# Side-chain substitutions in a minibinder for a cyanobacterial RNA 2',3'-cyclic phosphodiesterase

The binder covered a surface of strands and neighbouring loops on an RNA 2',3'-cyclic phosphodiesterase from Cyanophyceae, where basic side chains mingle with aromatic and aliphatic ones. None of these binders was made or assayed, so all structures and binding effects are predictions.

Target sequence: MRLFVGIFPSASMQKQLYQKADDWCGKLKTKVRLIPPPLLHLTLKFIGNVEKRRMEEVKRAFLAGVGRFSSISFQTQQIMLFPSPSQPRLVAVAIQDNPQLDSAFQFFDSAFTDFGVKSDKRPFRPHITVARSRYWQRETIQPSFFSLIEPITSISLVQSQLTPHGSVYTILESIPVDI

Starting 70-residue binder: QDDPYYYYYQIPVEDFKPPEEYDVFYDDEPPSEIYYYTVDNPDGGTTTYFYEADPYDDDIYNVYVYEYDQ

Modelled complex:
Amino acid sequence: MRLFVGIFPSASMQKQLYQKADDWCGKLKTKVRLIPPPLLHLTLKFIGNVEKRRMEEVKRAFLAGVGRFSSISFQTQQIMLFPSPSQPRLVAVAIQDNPQLDSAFQFFDSAFTDFGVKSDKRPFRPHITVARSRYWQRETIQPSFFSLIEPITSISLVQSQLTPHGSVYTILESIPVDI
Amino acid sequence: QDDPYYYYYQIPVEDFKPPEEYDVFYDDEPPSEIYYYTVDNPDGGTTTYFYEADPYDDDIYNVYVYEYDQ
């Protein structure tokens, strides 16, 4: 099973992010595909493939996070070409970094080492992908600042099934984030 | 439709050769190019192969295979 650990914003915030993405991406020369609101999420850790016989062990490693997280919020910073305007791969909403979100990232970054999942060598850059394209034109658009804030209520273990039409997500487990 | 039969394996980067006819899309987590192609199975149904560079090991491609019954 292809897995990741992610945080899904509320349906209300997903709708607002989609609307912001639709408005901002309408100014692009590049034709983009907007991510449907239910699929909008922040990834904490990409796990990759796990054999079915090891799923209970992976779920236990994920569930070790129960009771460890409180007072985490999404706070948007800007919508931008990601990872950079000079090498765009997607359109993202950058999420303002904070100690509680960093702590959740660090916990899950090392939680799956027994399954051959390495720590990420790159700095954490919290973001929500809102659009993608197969081919990028040269873009001169500037990032747009905006501030949406909402508390995070859960963190989820998610199965990603690849299809020619995009990924299909199934939430396998969730843990609460206390207010 | 029933859940597909699923295979996974890894290949060295040097062994990865894109098929003659393939498509690509960008996965959002991790952001990566995913090469894929679909073949018709002899007994009906289809098999789709997805190739992704490993996000943690520059020397490896991950291969995800989904077999759909008729």

Each variant was built on, and compared with, the best design so far, called the parent. Substitutions are always in the binder, and the residues they touch belong to the target.

## 1. Tyr8 to Leu

Tyr8, in the binder's first strand, packed against target Asn49. With Leu there, the predicted change in binding was a decrease. Leu made no lasting contact, and binder Tyr6 lost its hydrogen bond to Asn49. A flat ring probably reaches that amide better than a shorter, branched chain. Tyr8 stayed.

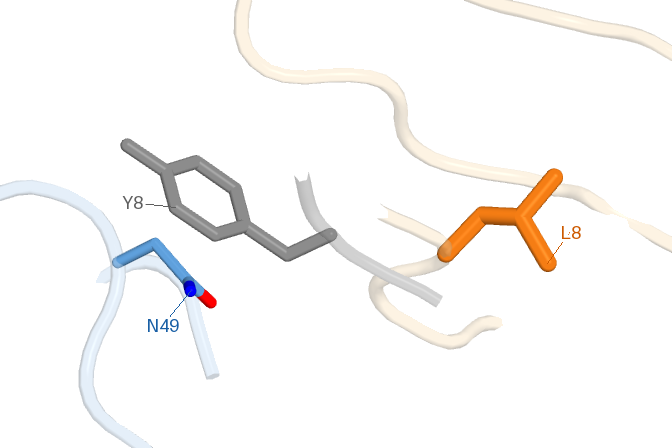
Tyr8 to Leu beside target Asn49, with the old side chain gray, the new one orange and target residues blue. In every panel, a dashed line is a polar contact in that particular model; the text counts only contacts that most of the models share.

## 2. Pro30 to Ser

Pro30, in a binder loop, rested on target Phe46. Under this substitution, predicted binding was essentially unaffected. Ser only grazed Arg2, while binder Glu29 gained a hydrogen bond to target His41 and other contacts dropped away. Gains and losses may have cancelled, and the parent was retained.

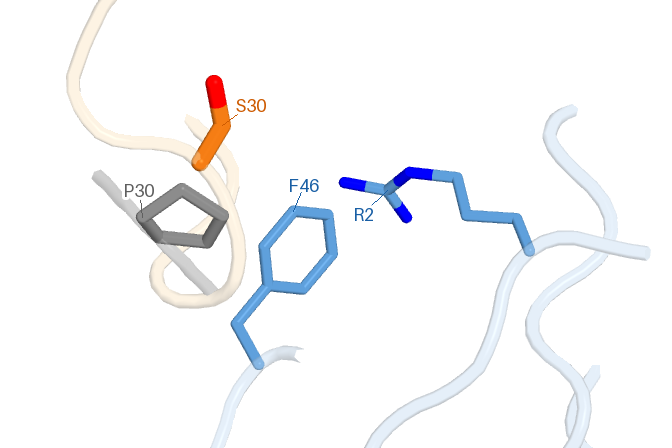
Pro30 to Ser, with target Arg2 and Phe46.

## 3. Tyr8 to Phe and Pro31 to Leu

Tyr8 lay against target Asn49, and Pro31, in the third strand, against Leu90. This variant was predicted to engage the target more strongly than the parent did. Phe kept the Asn49 contact, while Leu reached Pro83 and Arg89 as well as Leu90. Broader nonpolar packing may have helped, though neither substitution was tried alone. Both were carried forward.

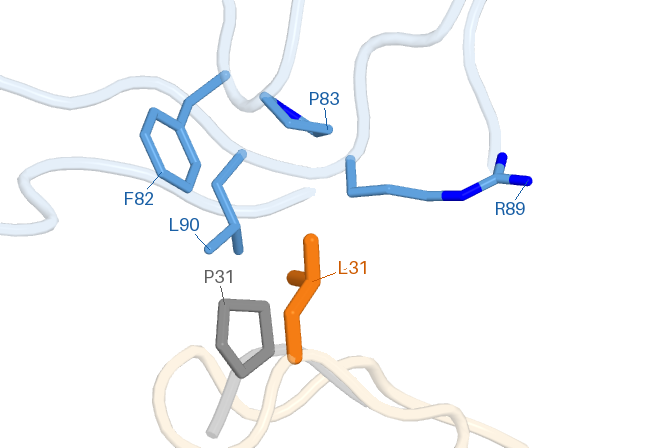
Pro31 to Leu, with target Phe82, Pro83, Arg89 and Leu90.

## 4. Phe8 to Thr and Pro30 to Val

Phe8 packed on target Asn49 and Pro30 on Phe46. Computed binding decreased. Both new residues kept those partners, and Thr added a hydrogen bond to Asn49, but binder Leu31 lost Pro83 and Arg89. Losing the ring at position 8 would fit variant 1, although Val30 could also be responsible. The pair was dropped.

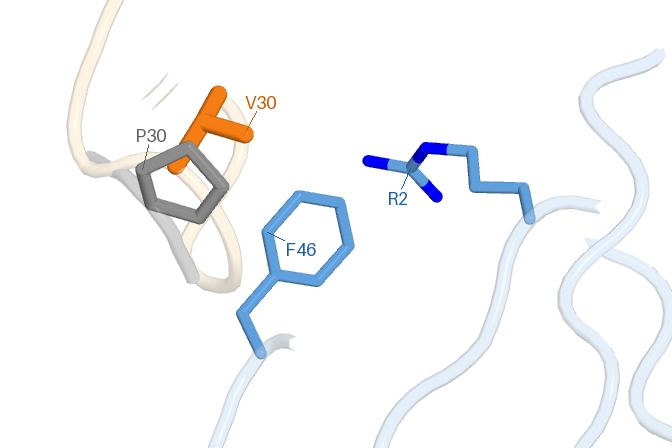
Pro30 to Val, with target Arg2 and Phe46.

## 5. Tyr6 to Arg and Tyr56 to Met

Tyr6, in the first strand, hydrogen-bonded to target Asn49. Loop residue Tyr56 hydrogen-bonded to the Phe46 backbone and packed on Val117 and Lys118. With both replaced, predicted binding was worse. Arg bonded to Gln161 instead, and Met kept only Lys118. Met has no hydroxyl for the backbone bond, but either substitution could have caused the drop. Both tyrosines stayed.

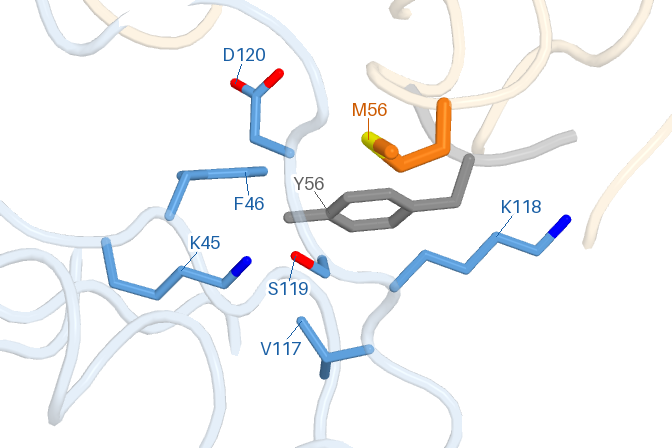
Tyr56 to Met, with target Lys45, Phe46 and Val117 through Asp120.

## 6. Pro30 to Ser

Pro30 still touched target Phe46, now in a parent carrying Phe8 and Leu31. The Ser variant was modelled as binding more strongly than that parent. Ser held on to Phe46, and binder Glu29 gained Phe4 and His41, although Leu31 lost Pro83, Arg89 and Leu90. The contrast with variant 2 suggests that the value of a freer loop depended on its neighbours. This became the parent.

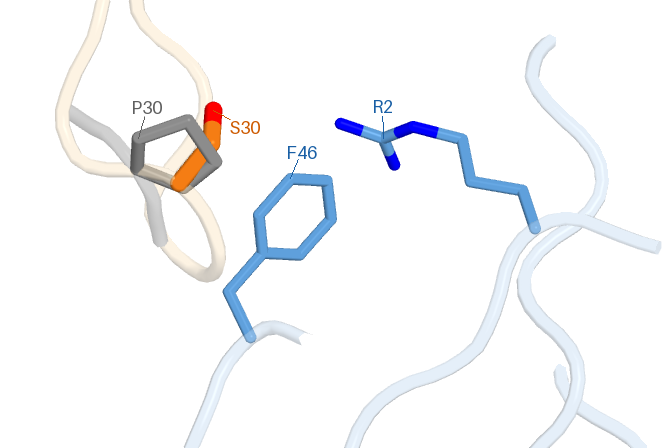
Pro30 to Ser, with target Arg2 and Phe46.

## 7. Ser32 to Val

Ser32, in the third strand, had no persistent target contact. The predicted effect on binding was an increase. Val merely brushed Arg122, while binder Tyr56 picked up Asp120 and a hydrogen bond to the Phe46 backbone. Direct contact explains little here, but Val favors strands and may have steadied the binder. It was kept.

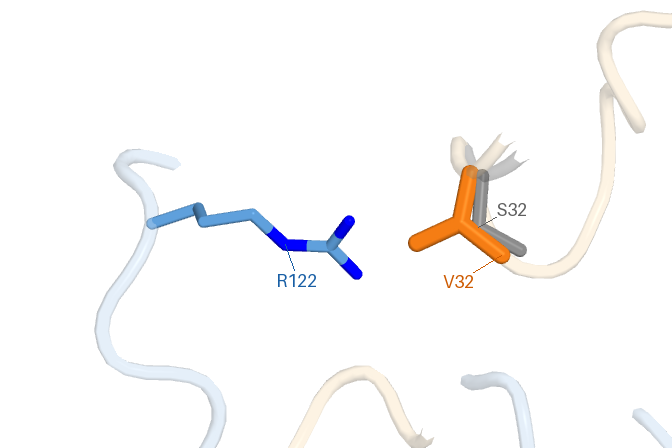
Ser32 to Val, with target Arg122.

## 8. Glu29 to Lys

Loop residue Glu29 packed on target Phe4, Thr43 and Tyr169 and hydrogen-bonded to His41 and Tyr169. Under the charge reversal, computed binding was about the same. Lys kept the packing, added Phe46, and bonded to Ser167 and Tyr169. These contacts may have offset its closeness to the positive Arg2 and Arg132. Glu29 remained.

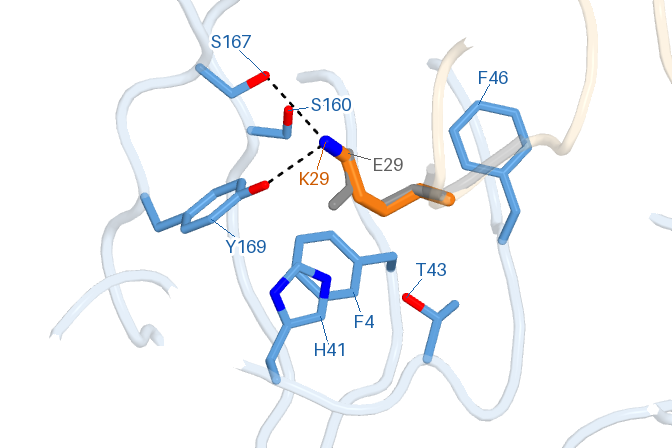
Glu29 to Lys, with target Phe4, His41, Thr43, Phe46, Ser160, Ser167 and Tyr169.

## 9. Pro55 to Gly and Tyr56 to Leu

In the binder's loop, Pro55 packed on target Phe46, while Tyr56 bonded to that residue's backbone and touched Val117 and Asp120. The variant was expected to bind less strongly than the parent. Gly scarcely reached Gly116 and Lys118, and Leu packed on Gly116 through Lys118. Both had let go of Phe46, a plausible cause that cannot be assigned to either alone. Neither was kept.

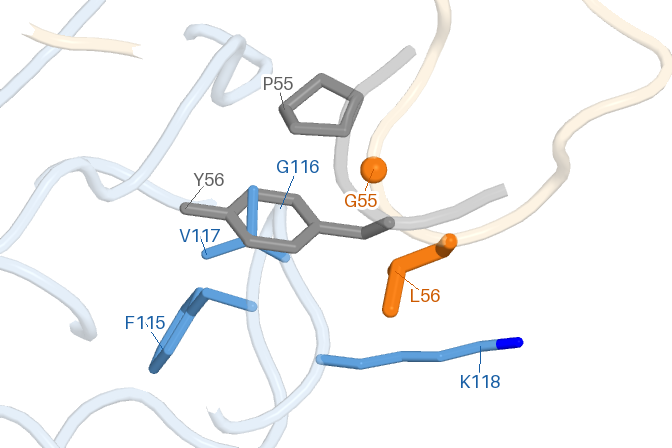
Pro55 to Gly and Tyr56 to Leu, with the old binder overlaid on the new pose and target Phe115 through Lys118.

## 10. Asp3 to Glu

Asp3, in the N-terminal loop, made no regular target contact. There was no clear change in predicted binding. Glu just reached Gln161, probably too lightly to matter, and the parent stood.

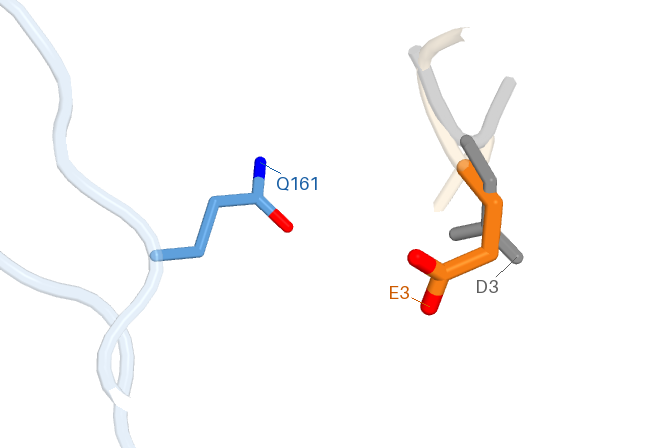
Asp3 to Glu, with target Gln161.

## 11. Val24 to Ser

Val24, in the second strand, had no stable target contact in this parent. With Ser, modelled binding was largely unaffected. Ser also lacked a partner, suggesting that this side chain contributed little to the interface. Val24 stayed.

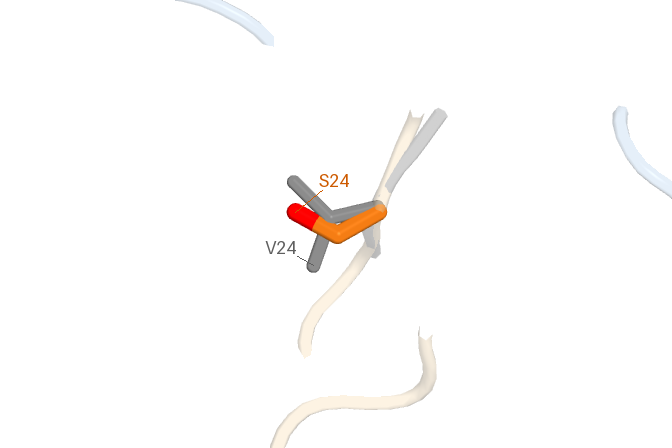
Val24 to Ser, with no target residue near enough to draw.

## 12. Asp23 to Asn

Asp23, also in the second strand, formed a salt bridge with target Arg134. The Asn variant was predicted to bind about as strongly as the parent. The bridge vanished with nothing replacing it, perhaps at little cost because water competes well for surface charges. Asp23 was retained.

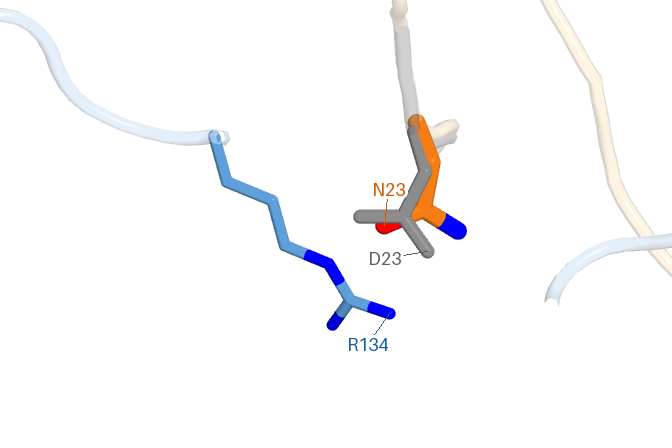
Asp23 to Asn, with target Arg134.

## 13. Pro55 to Gln

Pro55 sat against target Phe46. The computed change in binding was a large decrease. Gln found no steady partner, and distant contacts went too: binder Tyr6 lost its bond to Asn49, Phe8 its packing there, and Tyr36 its packing on Pro164. Consistent with variant 9, proline probably both shaped the loop and covered the aromatic ring. It stayed.

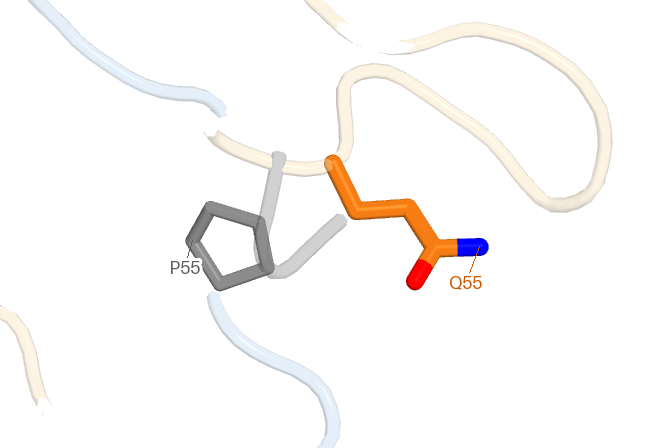
Pro55 to Gln, with the old binder overlaid on the new pose and no target residue near enough to draw.

## 14. Glu29 to Val

Glu29 touched target Phe4 and Thr43 and hydrogen-bonded to His41 and Tyr169. Under Val, predicted binding was much the same. Val gave up those bonds but packed on Phe4, Phe46 and Tyr169. Together with the Lys result, this suggests that packing mattered more here than charge. The parent was unchanged.

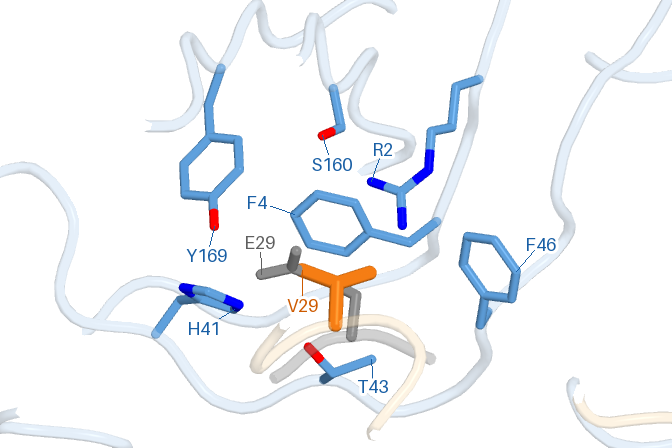
Glu29 to Val, with target Arg2, Phe4, His41, Thr43, Phe46, Ser160 and Tyr169.

## 15. Tyr6 to Ala and Phe50 to Ile

Tyr6 packed on target Met1 and Asn49 and hydrogen-bonded to the latter. Phe50, in the fourth strand, covered Leu162 and Thr163. This variant was predicted to engage the target far less strongly than the parent. Ala lost its contacts and Ile kept only Leu162. Shrinking two rings likely removed useful packing, in unknown shares. Both substitutions were discarded.

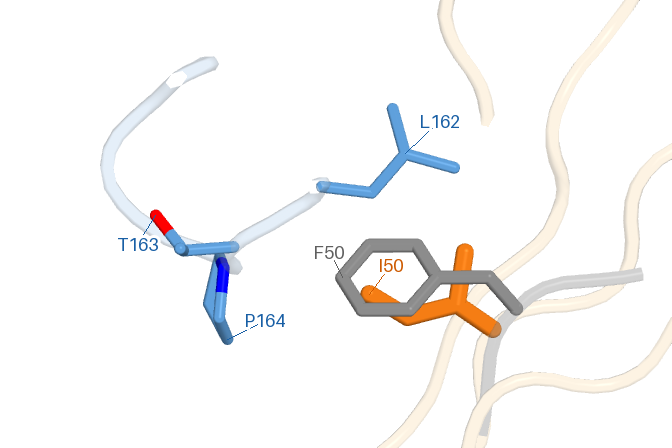
Phe50 to Ile, with target Leu162, Thr163 and Pro164.

## 16. Ser30 to Pro

Ser30 packed on target Phe46, and its backbone hydrogen-bonded to Arg122. Predicted binding showed a large decrease. Pro kept Phe46 but not the Arg122 bond, and binder Tyr26 lost its backbone bond to Arg132. Proline's rigidity may have suited the loop poorly once Leu31 and Val32 followed it. Ser30 stayed.

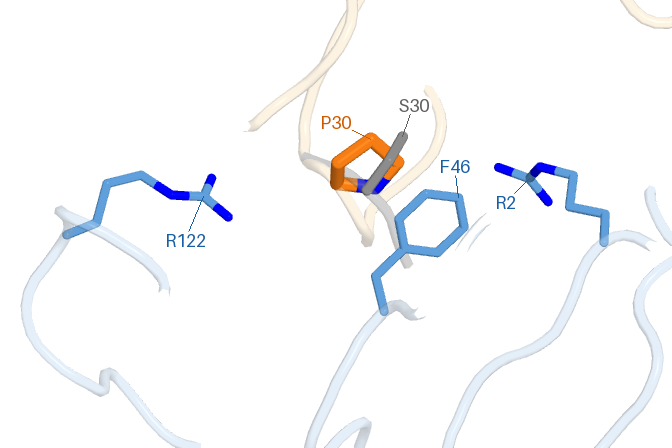
Ser30 to Pro, with target Arg2, Phe46 and Arg122.

## What this target wants from a binder

The best design was variant 7, carrying Phe8, Ser30, Leu31 and Val32. Its predicted binding was far better than the starting design's, and its interface was modelled with confidence.

Final sequence: QDDPYYYFYQIPVEDFKPPEEYDVFYDDESLVEIYYYTVDNPDGGTTTYFYEADPYDDDIYNVYVYEYDQ

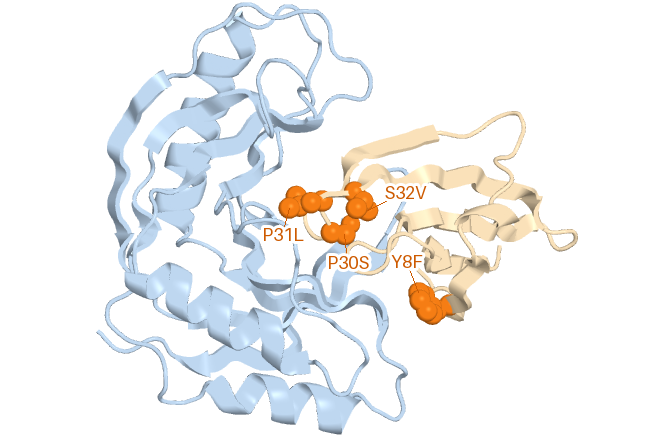
The final complex, with the target pale blue, the binder pale orange and side chains that differ from the start as orange spheres.

The predictions favor covering target Phe46 with binder Pro55, with Tyr56 bonding to its backbone. They favor rings at binder positions 6 and 8 against Asn49, and Phe50 on Leu162 and Thr163, though Tyr6, Phe50 and Tyr56 were only replaced in paired substitutions. Binder Ile34, Tyr64 and Tyr66 also packed on Leu162, and Asp27 and Glu52 paired with Arg2, but none was varied.

The modelled results also favor Ser30 followed by Leu31 and Val32, with the backbone of the first two bonding to target Arg122. Binder position 29 accepted acidic, basic or nonpolar side chains that packed on Phe4 and Tyr169, and positions 3, 23 and 24 tolerated the substitutions tried. The predictions argue against replacing Pro55, trading interface rings for nonaromatic side chains, or restoring Pro30 in this background.